Designing a binder for phosphoglycerate mutase, one mutation at a time

The target is the 2,3-diphosphoglycerate-dependent phosphoglycerate mutase from Candidatus Aerophobetes, possibly one domain of it.

Target sequence: MSTQEGKLKRIILVRHGETNWNRENRIQGGVDIPLNERGKEQARDIALRLTHTVIRYIYSSRLSRALETAIEIAKLHKLEVLTDSRLDELRQGKWEGMKVSEVRRLYRDLYLKWEEDPTSVTPPGGESVREAFQRARDFWTENILPREGTGVIVAHKVINALIKLVLKNDSRLNLLWGKLPENAQIEKFSL

Starting binder, 63 residues: MLFKYTKEEIKELARLAEEDPEEFKKLYKKLEKKKNKGRFFDPSESYFKTMMKYFKYLAKLLK

Predicted structure:
Amino acid sequence: MSTQEGKLKRIILVRHGETNWNRENRIQGGVDIPLNERGKEQARDIALRLTHTVIRYIYSSRLSRALETAIEIAKLHKLEVLTDSRLDELRQGKWEGMKVSEVRRLYRDLYLKWEEDPTSVTPPGGESVREAFQRARDFWTENILPREGTGVIVAHKVINALIKLVLKNDSRLNLLWGKLPENAQIEKFSL
Amino acid sequence: MLFKYTKEEIKELARLAEEDPEEFKKLYKKLEKKKNKGRFFDPSESYFKTMMKYFKYLAKLLK
């Protein structure tokens, strides 16, 4: 194959803006918490920062906080937002709605193992990191690999970190905690 | 592959978002059931509010 410059593929990962549960340090998981006022400002700021980028498609989690963020971007590019549930945040079951401090107190030993190695624990009633990695890989293979141009993916803290492992072809899931984005963070990758 | 909903579906959902939110929810769920082979998703009120705003945006985009 000759190397050619004409098919540059780029992915922009965006973590949704702030919610009240972010401010309260509460685990959200699959619970559908919307952006707070600061989060809405962050979403508009993200959209403005991407104004001059040529974006060909936008994928988003189905959860409101991600979808609201994606819609702000889409408006400036006159695009649809394509939703996919495989971009939803890691489900954390019984921990959802609890402050992290409460989980540390009430699930002490389990949460300590979780913090040491995310592959060693599945949150009770939740989803393993391995399961979430698989759905991120499936999404990527089905929806991202066949496309050309620059795409935007708007999702969440843990799932975006997993997508970064997928795009780097790295299956070392024990490194996940070092890959977490901040609220409203924009990360750009050339493929 | 970028168009999940037809122009007709977008127009009708946008109209219902303004005129009859309960019918919006019924139609939206029906369309999502047909189009989505994914996992069960139990939409929150926040999700429906977001989708109503989104379909109004899509309808403007079609003009």

Every structure here is a computed model, and every verdict on binding is derived from how the interfaces in those models score, not from an experiment.

1. Q: May I ask you to tell me whether the Phe3Ile, Thr50Leu and Lys53Arg variant binds the target less or more avidly than the current lead, which is the starting binder?

A: More avidly, by prediction. Position 3 is in the binder's N-terminal loop, and positions 50 and 53 are on its third helix. Thr50 touches the target's Leu67 and Glu68 and hydrogen-bonds to Glu68. Leu50 gives up that bond but reaches Ser64, Leu67, Glu68 and Ile71. Arg53 forms a salt bridge with Glu68, though it also sits near the like-charged Lys75, while Ile3 loses Phe3's contact with Glu80. The binder shifts as a whole, bringing its Leu2 against Tyr59 and Leu82. Leucine's greasy side chain plausibly suits Leu67 and Ile71, but the three mutations share the credit. All three are carried forward.

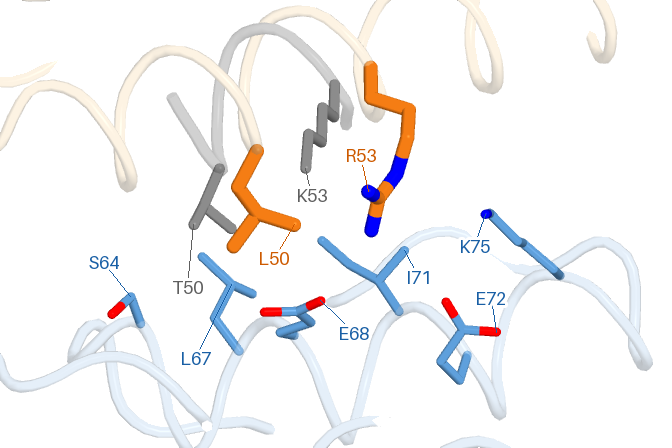
Close-up of Thr50Leu and Lys53Arg, with the old side chains gray, the new ones orange, and the target's Ser64, Leu67, Glu68, Ile71, Glu72 and Lys75 blue. Dashes in these pictures mark polar contacts in a single prediction; only those that persist from model to model count as bonds in the text.

2. Q: Does Leu2Thr favour binding or disfavour it?

A: It favours it, and the predicted gain is large. In the N-terminal loop, Leu2 rests on the target's Tyr59 and Leu82. Thr2 keeps Tyr59 and gives up Leu82, but its side chain hydrogen-bonds to Asp84 and Asn143, and its backbone also bonds to Asp84. Elsewhere, the binder's Glu32 gains a salt bridge with Arg62. A likely reason is that a small polar side chain suits polar Asp84 and Asn143 better than a greasy one. Thr2 joins the lead.

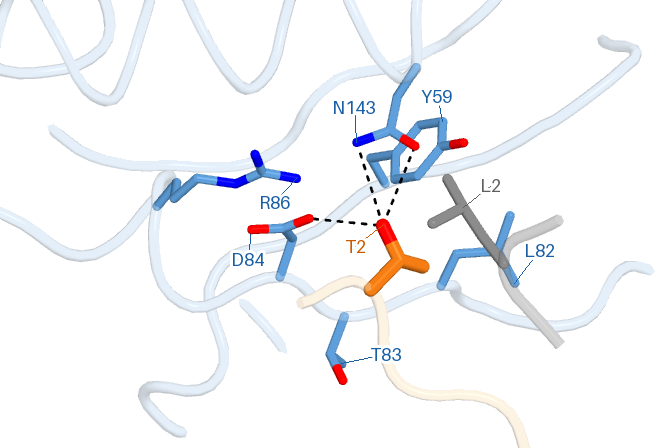
Close-up of Leu2Thr, with the old binder laid onto the new pose and the target's Tyr59, Leu82, Thr83, Asp84, Arg86 and Asn143 shown.

3. Q: Does the Tyr47Asn and Tyr57Glu variant bind the target less well than the current lead?

A: Yes, far less well in the prediction. Both residues are on the third helix. Tyr47 lies against the target's Asp32 and Ser64 and hydrogen-bonds to the backbone of Arg62. Asn47 keeps that bond and adds one to Ser64, but loses the packing. Tyr57 hydrogen-bonds to the backbone of Ala74 and Leu79 and covers Lys75, whereas Glu57 only grazes Lys75. The loss of Tyr57's bonds and aromatic surface may weigh heavily, though the pair was not separated. The lead keeps both tyrosines.

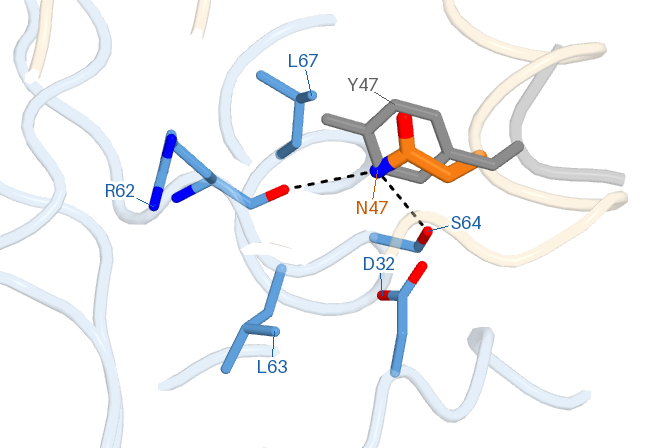
Close-up of Tyr47Asn, with the target's Asp32, Arg62, Leu63, Ser64 and Leu67 shown.

4. Q: I hope you don't mind my asking, but does Met52Lys reduce how well the binder holds onto the target?

A: No, the predicted hold is essentially unaffected. Met52 is on the third helix but has no lasting contact with the target, and neither does Lys52. The one recorded change is that the binder's Asn36 now rests on Arg62. With no contact to lose, position 52 probably has little say in binding, even when a greasy residue becomes a charged one. The lead keeps Met52.

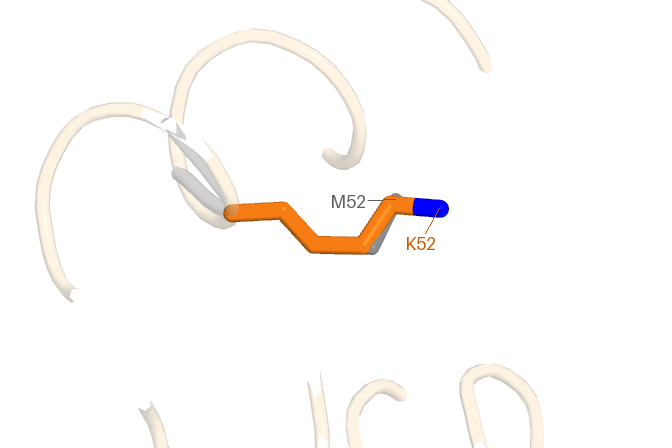
Close-up of Met52Lys, where no target residue is close enough to be drawn.

5. Q: May I ask you to tell me whether the Met1Phe variant binds the target less or more avidly than the current lead?

A: About equally avidly, as modelled. At the very start of the binder, Met1 makes only slight contact with the target's Thr83, Asp84, Ser85 and Arg86, and Phe1 does just the same. The larger aromatic side chain seems to find nothing new to hold. The lead keeps Met1.

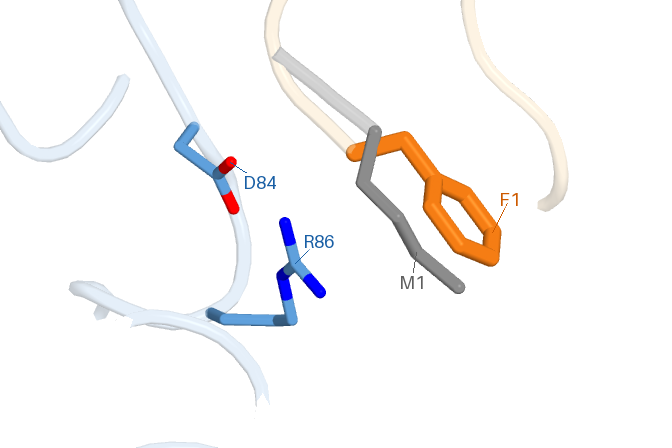
Close-up of Met1Phe, with the target's Asp84 and Arg86 shown.

6. Q: Does the Lys4Asn and Tyr47Trp pair favour binding or disfavour it?

A: It disfavours it, and strongly, according to the prediction. Lys4, in the N-terminal loop, lies along the target's Leu82, while the shorter Asn4 has no lasting contact. On the third helix, Trp47 covers Ser64 and Leu67 but loses Tyr47's contact with Asp32 and its hydrogen bond to the backbone of Arg62. The binder's Phe41 also comes away from Arg62. Trp47's bulk may disturb its surroundings, but Asn4 could be at fault too. Neither mutation is kept.

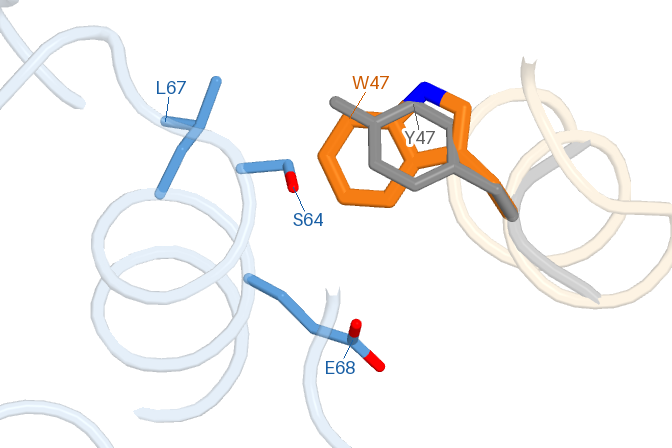
Close-up of Tyr47Trp, with the old binder laid onto the new pose and the target's Ser64, Leu67 and Glu68 shown.

7. Q: Does the Asn36Gln and Leu61Gln variant bind the target less well than the current lead?

A: Yes, much less well by prediction. In the loop before the third helix, Asn36 merely brushes the target's Arg62, while Gln36 packs against it and hydrogen-bonds to it. Near the end of the helix, Leu61 covers Lys78 and Leu79, but Gln61 scarcely meets Lys78. The gain at 36 does not rescue the variant, so the loss of a greasy contact at 61 is the likelier problem, though this is not isolated. The lead keeps Asn36 and Leu61.

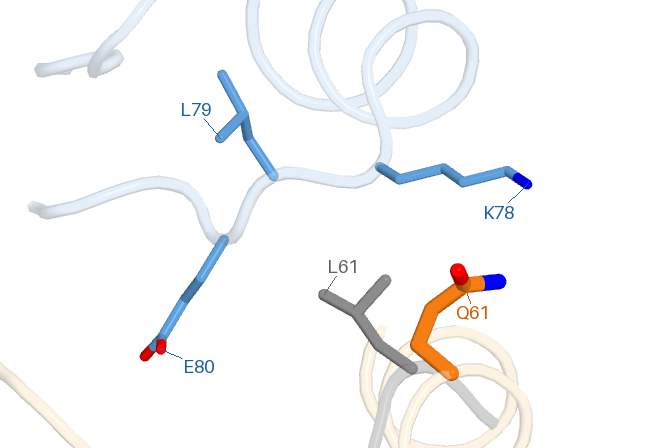
Close-up of Leu61Gln, with the target's Lys78, Leu79 and Glu80 shown.

8. Q: I hope you don't mind my asking, but does the Phe40Pro and Tyr47His pair reduce how well the binder holds onto the target?

A: No, the hold becomes firmer, as predicted. Phe40, in the loop before the third helix, has no lasting contact, whereas Pro40 hydrogen-bonds to the target's Arg62 through its backbone. His47 gives up Tyr47's packing on Asp32 and Ser64 and its bond to the backbone of Arg62, in return for a hydrogen bond to Ser64. Ser44 gains a backbone bond to Asp32, while Arg39 comes near the like-charged Arg62 and Arg135. The new loop bonds may outweigh what is lost at 47, but the contacts do not settle which mutation helps. Both are carried forward.

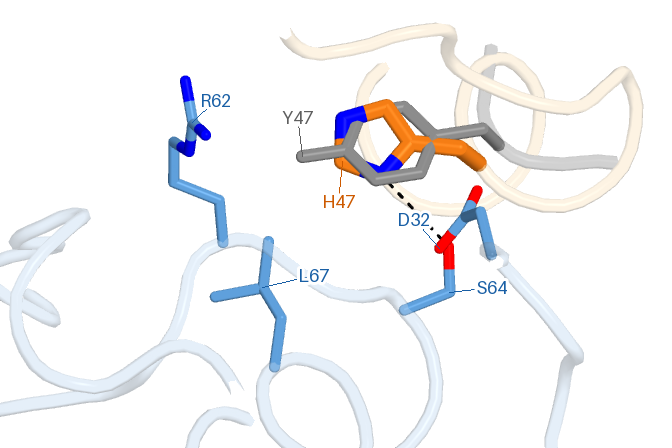
Close-up of Tyr47His, with the target's Asp32, Arg62, Ser64 and Leu67 shown.

9. Q: May I ask you to tell me whether the Ile3Met, Arg39Gln and Arg53Gly variant binds the target less or more avidly than the current lead?

A: Less avidly, the model predicts. In the loop, Arg39 forms a salt bridge with the target's Glu127 and lies against Ser85, Arg91 and Arg135, despite the nearby like charges. Gln39 keeps only the backbone bond to Arg62. Met3 retains Ile3's backbone pairing with Thr83 and adds some packing there, and Gly53 ends Arg53's faint touch on Glu68. Losing the charge that pairs with Glu127 is a plausible cause, but three mutations came together. None is kept.

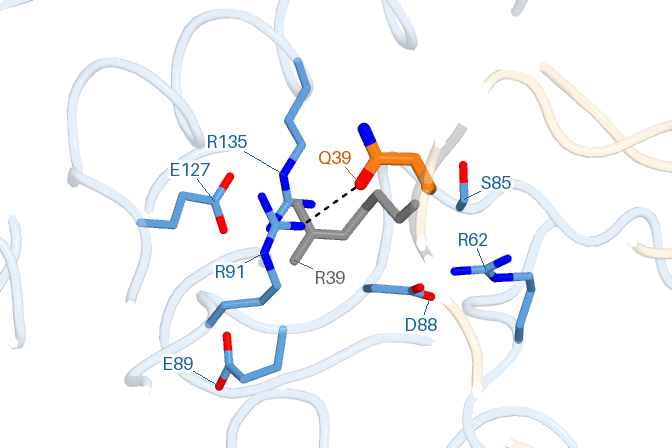
Close-up of Arg39Gln, with the target's Arg62, Ser85, Asp88, Glu89, Arg91, Glu127 and Arg135 shown.

10. Q: Does Tyr54Leu favour binding or disfavour it?

A: It disfavours it, with a large predicted loss. Tyr54, midway along the third helix, packs against the target's Ile71 and Val81 and hydrogen-bonds to the backbone of Val81. Leu54 keeps the packing but has no polar group to make the bond. That missing bond is the likely reason, although His47 also rearranges its bonds, its side chain turning from Ser64 to the backbone of Arg62. The lead keeps Tyr54.

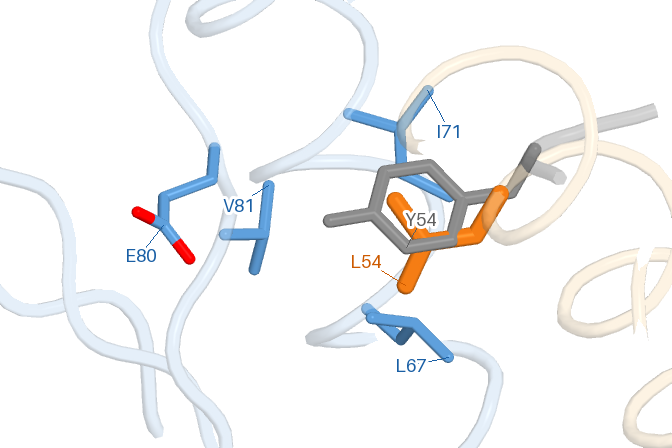
Close-up of Tyr54Leu, with the target's Leu67, Ile71, Glu80 and Val81 shown.

11. Q: Does the Asp42Trp, Pro43Val and Leu58Ile variant bind the target less well than the current lead?

A: Yes, less well by prediction. Asp42 and Pro43, in the loop, only graze the target's Asp32. Trp42 does the same, and Val43 loses touch. On the third helix, Ile58 rests on Glu80 just as Leu58 does. The clearest loss is next door, where Pro40's backbone bond to Arg62 disappears. The contacts explain the result only in part and cannot single out a mutation. All three are dropped.

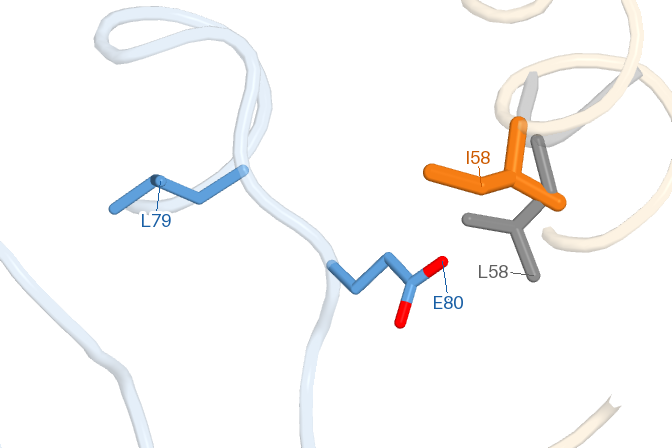
Close-up of Leu58Ile, with the target's Leu79 and Glu80 shown.

12. Q: I hope you don't mind my asking, but does the Thr2Leu, Ile3Leu and Leu50Val variant reduce how well the binder holds onto the target?

A: Yes, the predicted hold is greatly reduced. Leu2 loses Thr2's contact with the target's Tyr59 and its bonds to Asp84 and Asn143, and Leu3 loses the backbone pairing with Thr83. Both now touch the target only lightly. On the helix, Val50 keeps Glu68 but no longer reaches Ser64, Leu67 or Ile71. Valine's smaller side chain may explain the last loss, but the blame is shared. The lead keeps Thr2, Ile3 and Leu50.

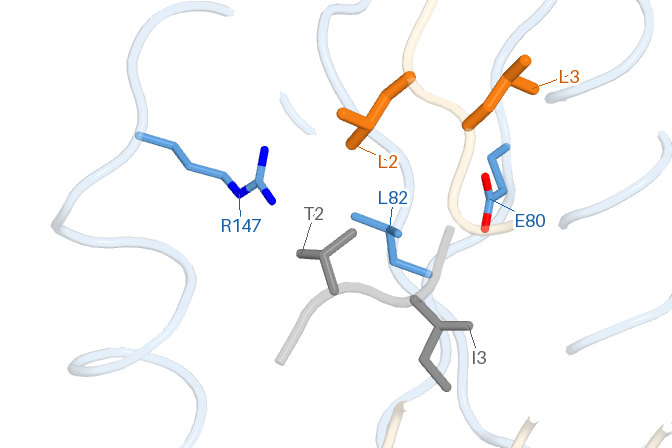
Close-up of Thr2Leu and Ile3Leu, with the old binder laid onto the new pose and the target's Glu80, Leu82 and Arg147 shown.

13. Q: May I ask you to tell me whether the His47Ala and Leu61Phe variant binds the target less or more avidly than the current lead?

A: Far less avidly, in the model's estimate. His47 hydrogen-bonds to the target's Ser64, whereas Ala47, with no polar group on its side chain, barely meets Ser64 or Asp32. Phe61 still covers Lys78 but leaves Leu79. Losses spread further: Phe41 parts from Leu63, and Tyr57 loses its bond to the backbone of Ala74. The missing bond at 47 may contribute, but the two mutations are not separated. Neither is kept.

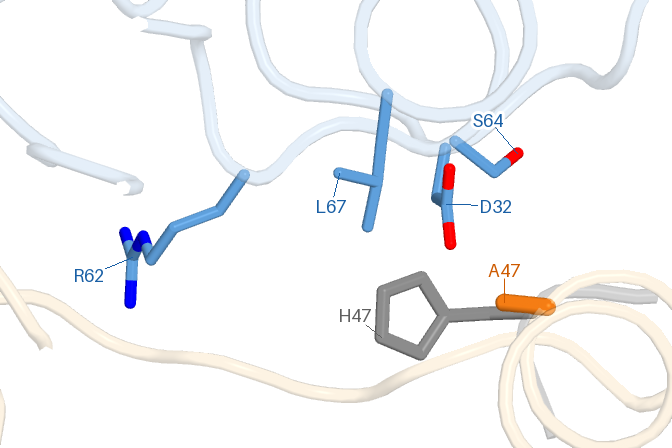
Close-up of His47Ala, with the target's Asp32, Arg62, Ser64 and Leu67 shown.

14. Q: Does His47Glu favour binding or disfavour it?

A: It disfavours it, again with a large predicted loss. Glu47 loses His47's hydrogen bond to the target's Ser64 and places a negative charge near the negative Asp32. Pro40's backbone bond to Arg62 goes as well. Repulsion between like charges is a reasonable explanation, and here the mutation stands alone. The lead keeps His47.

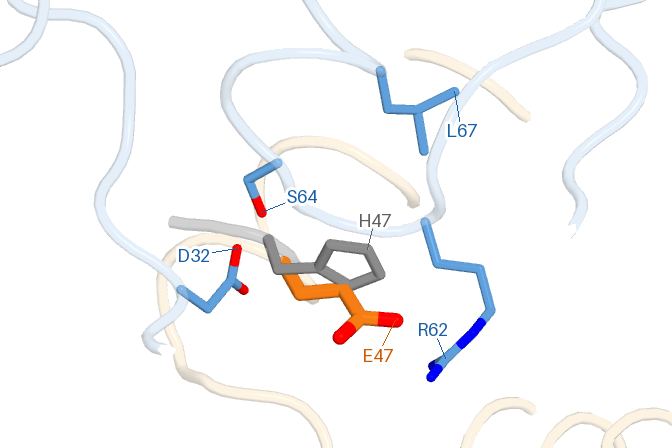
Close-up of His47Glu, with the target's Asp32, Arg62, Ser64 and Leu67 shown.

15. Q: Does the Thr2Leu, Leu50Thr and Arg53Lys variant bind the target less well than the current lead?

A: Yes, less well, as computed. Leu2 packs on the target's Tyr59 and Leu82 and keeps the backbone bond to Asp84, but loses the side-chain bonds to Asp84 and Asn143. Thr50 only skims Glu68 and Ile71, and Lys53 has no lasting contact. New backbone bonds from Met1 to Ser85 do not make up the difference. Less greasy contact at 50 and fewer polar bonds at 2 may both matter. None of the three is kept.

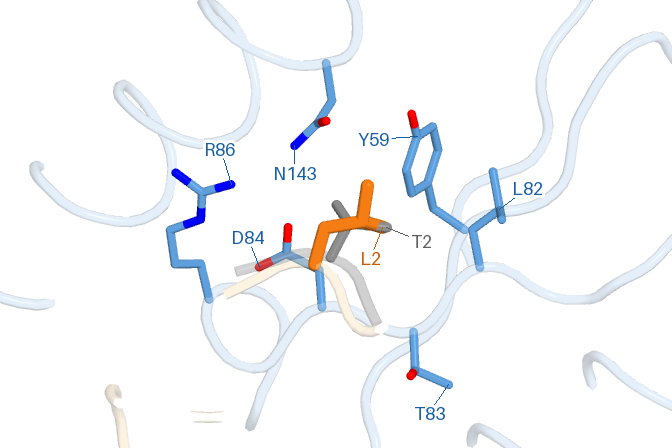
Close-up of Thr2Leu, with the target's Tyr59, Leu82, Thr83, Asp84, Arg86 and Asn143 shown.

The overall best is therefore the Phe40Pro and Tyr47His variant, which also carries Thr2, Ile3, Leu50 and Arg53. It is predicted to bind far better than the starting binder.

Final binder: MTIKYTKEEIKELARLAEEDPEEFKKLYKKLEKKKNKGRPFDPSESHFKLMMRYFKYLAKLLK

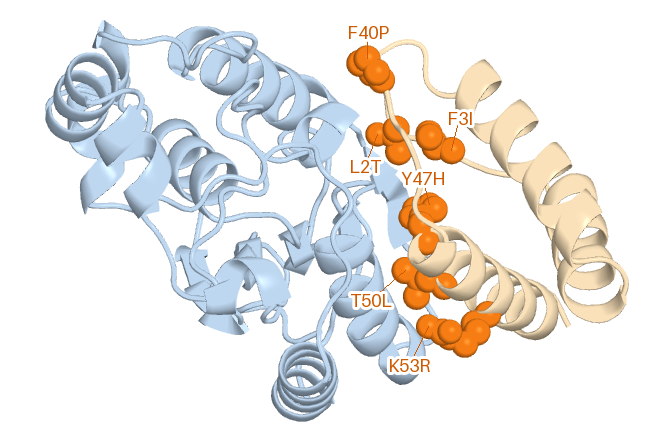
The whole final complex, with the target pale blue, the binder pale orange, and the side chains that differ from the start shown as orange spheres.

What does this target want from a binder? The predictions favor a third helix that offers grease and hydrogen bonds together. Position 50 seems to want leucine, to cover Leu67 and Ile71, since threonine and valine both reach less, though each was tried alongside other mutations. Position 54 wants tyrosine, which packs and also bonds to the backbone of Val81; leucine alone does not suffice. Tyr57 appears to play a similar part at Ala74 and Leu79, and Leu61 covers Lys78 and Leu79, but their replacements never came alone.

Position 47 faces Ser64 close to Asp32. Histidine is the best choice seen, and a negative charge there is best avoided. Asparagine, tryptophan and alanine also fared badly, but always with a partner mutation.

In the N-terminal loop, position 2 favors a small polar residue such as threonine, for Asp84 and Asn143. Position 3 matters mainly through its backbone pairing with Thr83. In the loop before the helix, Arg39 is probably worth keeping for Glu127, and Pro40 for its backbone bond to Arg62, though neither was tested alone. Positions 1 and 52 look tolerant, so changes there promise little.